# Side-chain swaps in a minibinder against a DUF7673 protein

The target, a DUF7673 domain-containing protein from Burkholderiaceae, possibly a single domain of it: MSTRDPFQEFLNQILHNNQPNQDLVDDGVPALRQLFAIAHEDSGASYVVTLFLLGLYNSKRFPFQLTDLRMLDRECFDDVLRVLKMDTLACSHSIDQYFCLGTKRFEQLAIDWGLIDSSD

The starting minibinder, of 63 residues: SEEIAQAYIDAIDKALREGDKDGAMELLREFFEAYRDELINNPGSSVSRNAVDIAREVLKALQ

The predicted pose of the binder on its target:
């Protein structure tokens, strides 16, 4: 008779290694995914969120005006703060490395908003 | 493949945003079984790191 689900044992094994600042990552990664989803909508907030994310990704190619954050509602702005805390204080990875194929996804985001040309 | 891994992560994330906690866990199980060798042998890879991240999010949602 098994007293434990083998998948739960496997999951626990894989999750055993915590990194420094795990609380910042635990808050920041879901916020980053939410902002990335918002960036694929077609609202004024979506544009500001896109520019914010691209600014973290590559500030030289995609400069971001901090005062544009005033346009965001509170919930979205709180997600921006969580991402900034993770990016600045955890310092574990560049912002695109929190996605598989992150570079391609961020470049595609810029293409989707007409900020760069596709395949050129 | 990173494309397939990200597709799993996107589907799990979508299930969580829609409040489908059972669906999210079912997809996570499928994802972890599909990438078992990657998760065990290459814990620092993009796939493994991002798999851990979405798994923590699923477990947090189930609390």
């Amino acid at each position: 008779m098994s007293t434990r689900d083998p998948f739960q044992e496997f999951l626990n094994q894989i999750l055993h290694n915590n990194q420094p600042n795990q609380d910042l990552v635990d808050d920041g990664v879901p916020a980053l995914r939410q902002l990335f989803a918002i960036a694929h909508e077609d609202s004024g907030a979506s544009y500001v969120v896109t520019l914010f994310l691209l600014g973290l990704y590559n500030s030289k190619r995609f400069p971001f005006q901090l005062t544009d954050l005033r346009m965001l509602d509170r919930e979205c702005f709180d997600d921006v703060l969580r991402v900034l805390k993770m990016d600045t204080l955890a310092c574990s990875h560049s912002i695109d490395q929190y996605f598989c194929l992150g570079t391609k996804r961020f470049e595609q985001l810029a293409i989707d908003w007409g900020l760069i040309d596709s395949s050129d | 493949s990173e494309e397939i891994a990200q597709a799993y992560i996107d589907a799990i994330d979508k299930a969580l945003r829609e409040g489908d906690k059972d669906g999210a866990m079912e997809l996570l199980r499928e994802f972890f079984e599909a990438y078992r060798d990657e998760l065990i042998n290459n814990p620092g890879s993009s796939v493994s790191r991002n798999a851990v991240d979405i798994a923590r999010e699923v477990l947090k949602a189930l609390q």

The binder meets the target with three helices. Helix 1 lies against the target's C100, L101, R105 and R33. Helix 2 covers a hydrophobic helical face formed by F7, F10, L11 and I14. Helix 3 runs from the target's H93 and Q97–C100 across V29, P30 and R33 to L15, N17, N18 and Q22.

All structures and outcomes here come from computation, and no affinity has been measured. Each design applies its swaps to the best design so far and is compared with it.

## Design 1: D13E and R36K

D13E and R36K are predicted to make the binder bind the target worse. The binder's D13, in helix 1, rests against the target's R33, and R36, in helix 2, against its F10. Both swaps preserve charge but alter reach or shape. The new complex cannot be modelled reliably, so neither swap can be singled out and both are dropped.

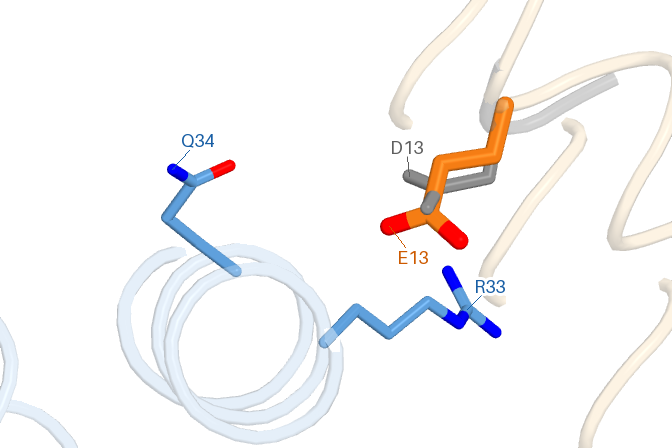
D13E near the target's R33 and Q34, with the old side chain gray, the new one orange and target residues blue. In every panel, a dashed line is a polar contact in that particular model; the text follows the consensus of the predictions, so the two can differ.

## Design 2: D10E and R17M

The pair D10E and R17M is a predicted loss for binding. In helix 1, D10 forms a salt bridge with the target's R105, while R17 only grazes its Q34 and A37. A longer acid might misalign the bridge, and methionine removes a charge, but no dependable structure emerges to test either idea.

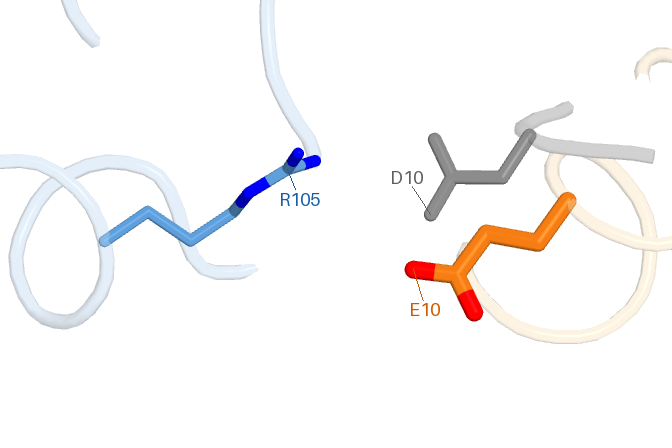
D10E beside the target's R105.

## Design 3: Q6R and L28G

What Q6R and L28G produce is weaker predicted binding. The binder's Q6, in helix 1, hydrogen-bonds to the backbone of the target's C100 and touches R105. L28, in helix 2, covers the target's F7 and L11. The new binding mode is uncertain, though arginine could repel R105, and glycine both removes hydrophobic surface and tends to loosen a helix.

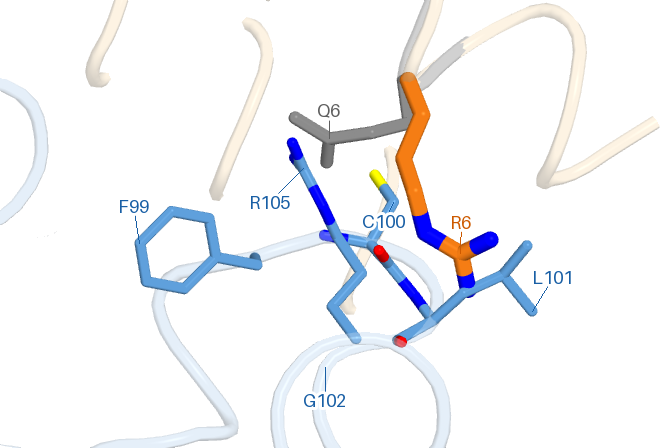
Q6R, overlaid on the earlier pose, with the target's F99–G102 and R105.

## Design 4: Q6R and R17Q

With Q6R and R17Q, the binder is expected to bind worse, and its placement is unresolved. Since R17 lies at the margin of the starting interface, suspicion falls on trading the amide of Q6 for a positive charge near the target's R105. The paired swaps leave that unproven.

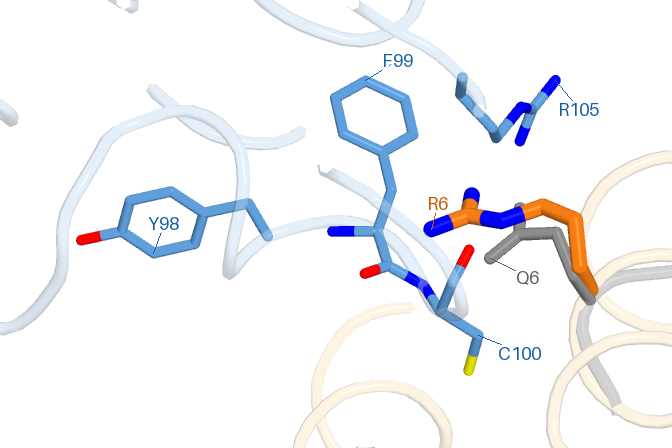
Q6R, overlaid on the earlier pose, with the target's Y98–C100 and R105.

## Design 5: Q6P and F32V

Together, Q6P and F32V are a computed loss for binding. Proline cannot make the side-chain hydrogen bond of Q6 and may distort helix 1. Valine is much smaller than F32, whose ring in helix 2 spans the target's F7, F10, L11 and I14. Either could explain why no credible complex is found.

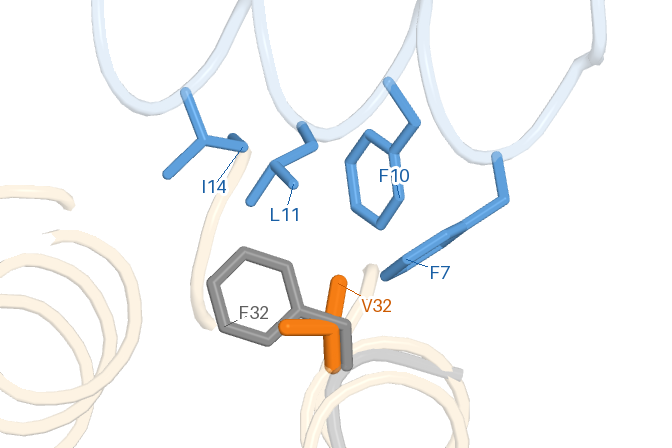
F32V, overlaid on the earlier pose, with the target's F7, F10, L11 and I14.

## Design 6: R49N and N50W

R49N and N50W yield weaker binding in the prediction. In helix 3, R49 lies along the target's H93 and hydrogen-bonds to the Q97 backbone, while N50 nestles against Y98, F99 and C100. Asparagine may be too short for the first role and tryptophan too bulky for the second, although the model settles on no trustworthy arrangement.

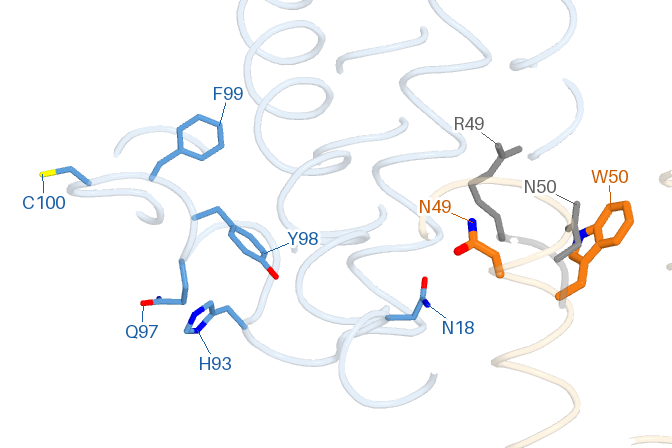
N50W and R49N with the target's N18, H93 and Q97–C100.

## Design 7: R29F and I54L

R29F and I54L make the binder a worse predicted partner for the target. R29, in helix 2, forms a salt bridge with the target's D5 and leans on F7. Phenylalanine could keep only the second interaction. I54L changes the branching of a helix 3 side chain against the target's R33. The resulting geometry is too doubtful to apportion the effect.

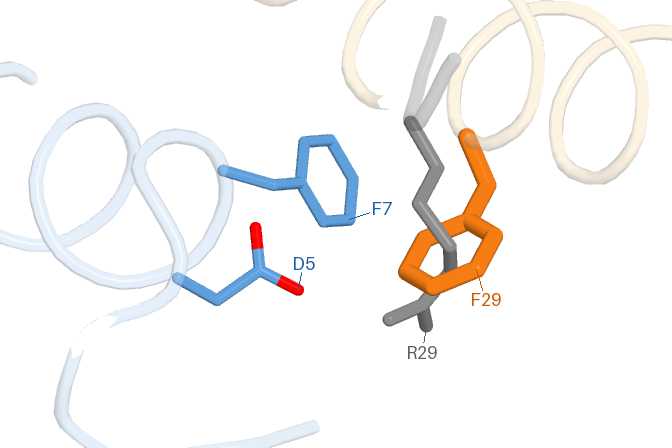
R29F near the target's D5 and F7.

## Design 8: Q6R and N50M

Combining Q6R with N50M is a modelled loss for binding. Both original residues touch the target's C100, from helices 1 and 3 respectively. Removing both amides may spoil the fit around this loop, but the variant has no reliable placement in which to check.

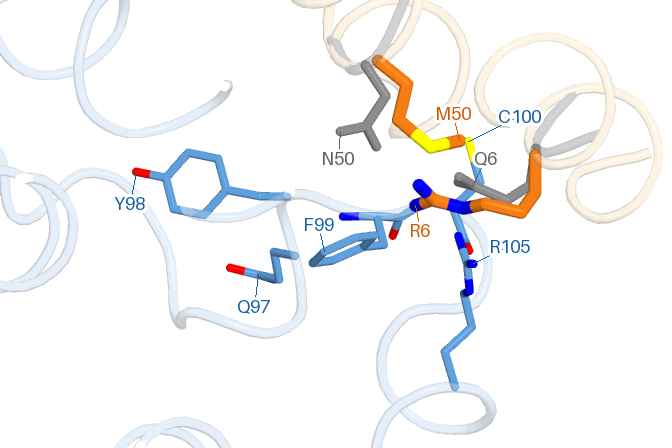
N50M and Q6R, overlaid on the earlier pose, with the target's Q97–C100 and R105.

## Design 9: N50A

What N50A produces is weaker computed binding, with no convincing complex. This lone swap shows that the binder's position 50 matters in its own right. As larger, less polar replacements also fared worse in pairs, the target's Y98–C100 stretch seems to suit the particular size and polarity of asparagine.

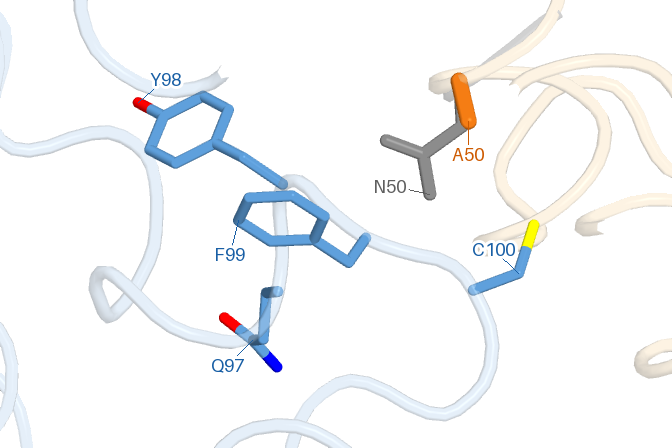
N50A, overlaid on the earlier pose, with the target's Q97–C100.

## Design 10: E2D and Q6E

E2D and Q6E are expected to make the binder bind worse. E2, near the start of helix 1, touches the target's L101 and hydrogen-bonds to its backbone, which a shorter aspartate may not reach. Glutamate at position 6 keeps the shape of glutamine but lacks its hydrogen-bond donor. The docking is again uncertain, and the starting sequence remains the best design so far.

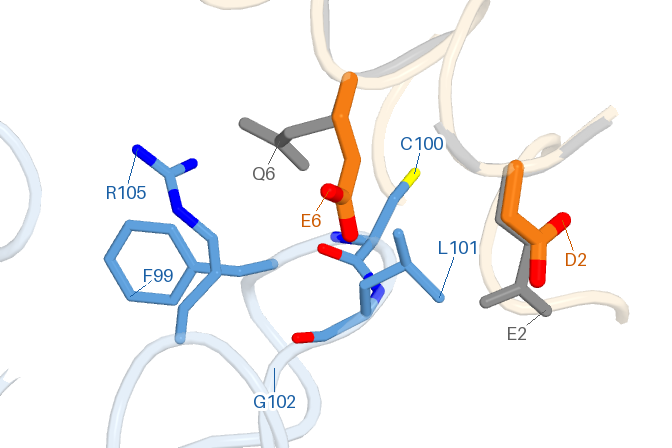
Q6E and E2D, overlaid on the earlier pose, with the target's F99–G102 and R105.

## Design 11: E26R and L62M

The pair E26R and L62M is a predicted gain for binding. Neither the binder's position 26, in helix 2, nor 62, in helix 3, keeps a consistent contact with the target before or after. The contacts therefore do not explain the result, and an effect on the binder's own charge or fold is only conjecture. Both swaps are carried forward.

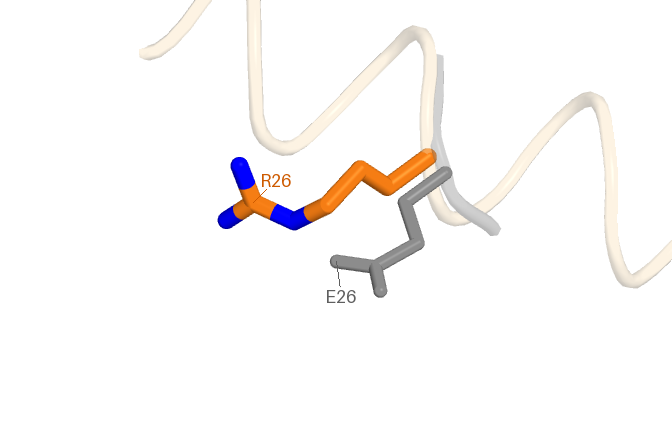
E26R, with no target residue close enough to draw.

## Design 12: D53E

D53E results in weaker predicted binding. The binder's aspartate, in helix 3, sits against the target's V29, whereas the longer glutamate brings its charge close to the target's D26. Repulsion between the acids is the likely cost, and the swap is dropped.

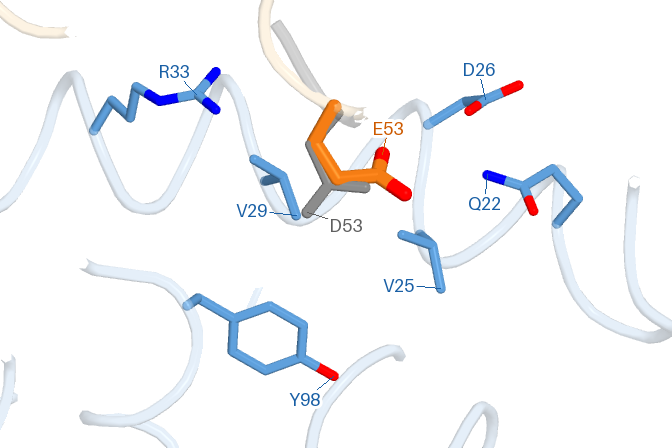
D53E among the target's Q22, V25, D26, V29, R33 and Y98.

## Design 13: Q6E and I54A

Q6E and I54A make the binder bind far worse in the model. Q6 touches the target's F99, C100 and R105, and I54 its R33, but neither replacement holds a stable contact. The binder's E2 also loses its hydrogen bond to L101. In helix 2, M25 gains the target's F7 and L11, while F32 trades L11 and I14 for P6. The binder appears to shift, with helix 1 losing its hold.

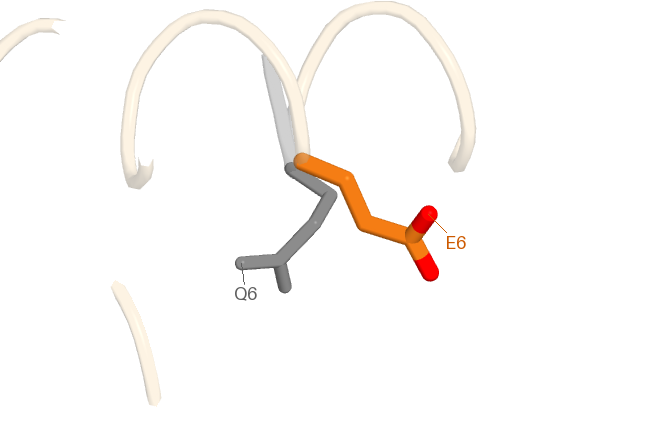
Q6E, with the old binder overlaid on the new pose and no target residue close enough to draw.

## Design 14: A51M

A51M is a large predicted gain for binding. Alanine at this helix 3 position makes no lasting contact, but methionine reaches the target's F10. Its flexible, nonpolar chain plausibly fills space beside the ring. Elsewhere, the binder's R17 gains the target's Q34 and M25 gains F7 and L11, while Q6 leaves F99 and F32 leaves L11 and I14. This becomes the best design so far.

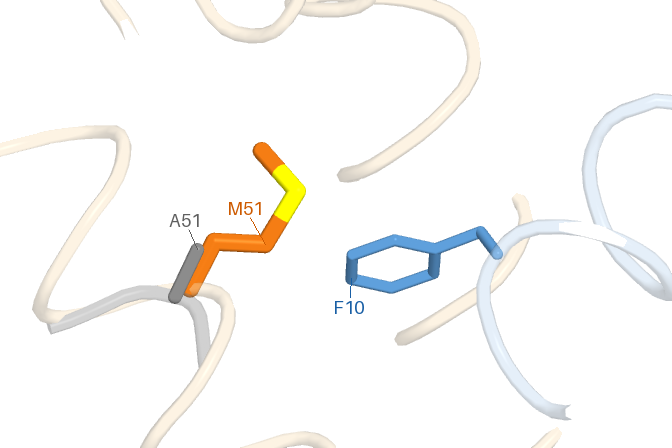
A51M beside the target's F10.

## Design 15: R17D

What R17D produces is much weaker predicted binding. The binder's R17, marginal at the start, now hydrogen-bonds to the target's Q34 and the backbone of P30. Aspartate keeps no regular contact, presumably because it is too short and cannot donate those bonds. Arginine stays.

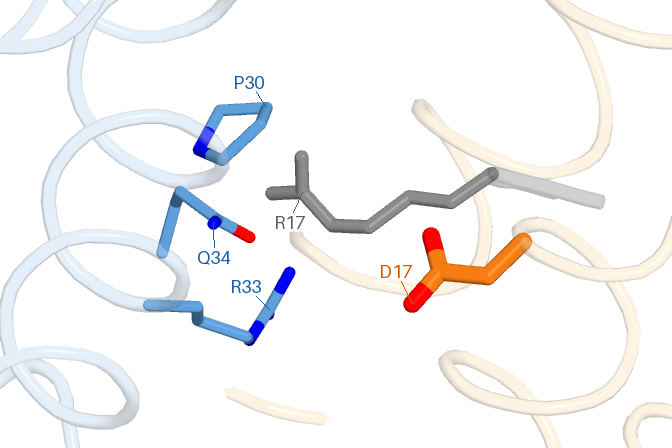
R17D near the target's P30, R33 and Q34.

## Design 16: Q6E and R49I

With Q6E and R49I, the binder is computed to bind far worse. E6 retains the contacts of Q6 and adds salt bridges to the target's R33 and R105. I49 still touches H93 but loses the hydrogen bond to the Q97 backbone. The target's R33 also loses its contact with the binder's I9 and its salt bridge with E57, and E2 loses its bond to L101. The new bridges apparently fail to offset these losses, and neither swap is kept.

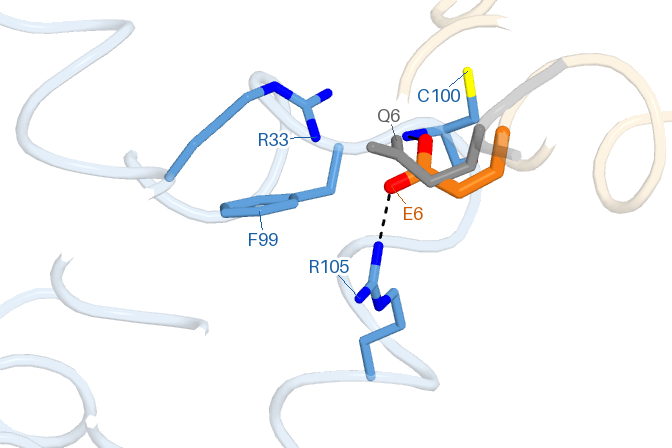
Q6E with the target's R33, F99, C100 and R105.

## Design 17: I40K and D53L

The pair I40K and D53L is a modelled gain for binding. Position 40, in helix 2, now has no persistent target contact with either side chain. D53 only brushes the target's V29, R33 and Y98, whereas leucine settles against Y98. The binder's N50 also gains Y98, though D10 loses its salt bridge with R105. A nonpolar residue plausibly suits this spot better than an acid, but lysine may contribute too. Both swaps are kept.

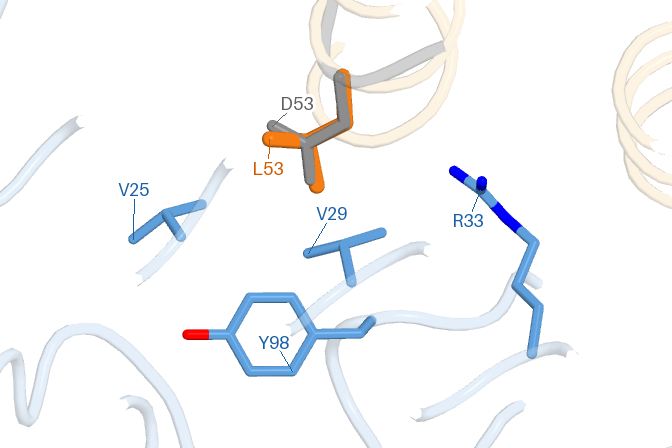
D53L among the target's V25, V29, R33 and Y98.

## The final design

Design 17 is the best overall, carrying E26R, I40K, A51M, D53L and L62M. Its interface is modelled with confidence, and its predicted binding is far better than the starting binder's.

Its sequence: SEEIAQAYIDAIDKALREGDKDGAMRLLREFFEAYRDELKNNPGSSVSRNMVLIAREVLKAMQ

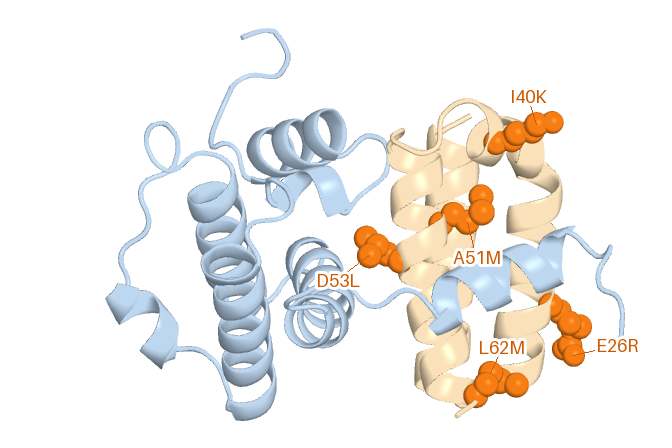
The final complex, with the target pale blue, the binder pale orange and side chains that differ from the start as orange spheres.

## What this target wants from a binder

The predictions favor broad nonpolar coverage of the target's F7, F10, L11, I14 and L15. The binder supplies it through M25, L28, F32, L39, M51, V52, A55 and L59, with the clearest evidence for methionine at 51. Leucine at 53, against the target's Y98, also appears suitable.

Around that core, the predictions favor polar side chains that reach the target's backbone: N50 and R49 at Q97, Q6 at C100, E2 at L101 and R17 at P30. Lone swaps support N50 and R17. Every design replacing Q6 fares worse, though each includes another swap. In the final model, the binder's R29 pairs with the target's D5, D13 and E57 with R33, and R56 and K60 with D26.

The predictions argue against alanine at 50, aspartate at 17 and glutamate at 53, near the target's D26. More tentatively, they discourage shrinking L28 or F32, or adding salt bridges at the expense of existing backbone hydrogen bonds.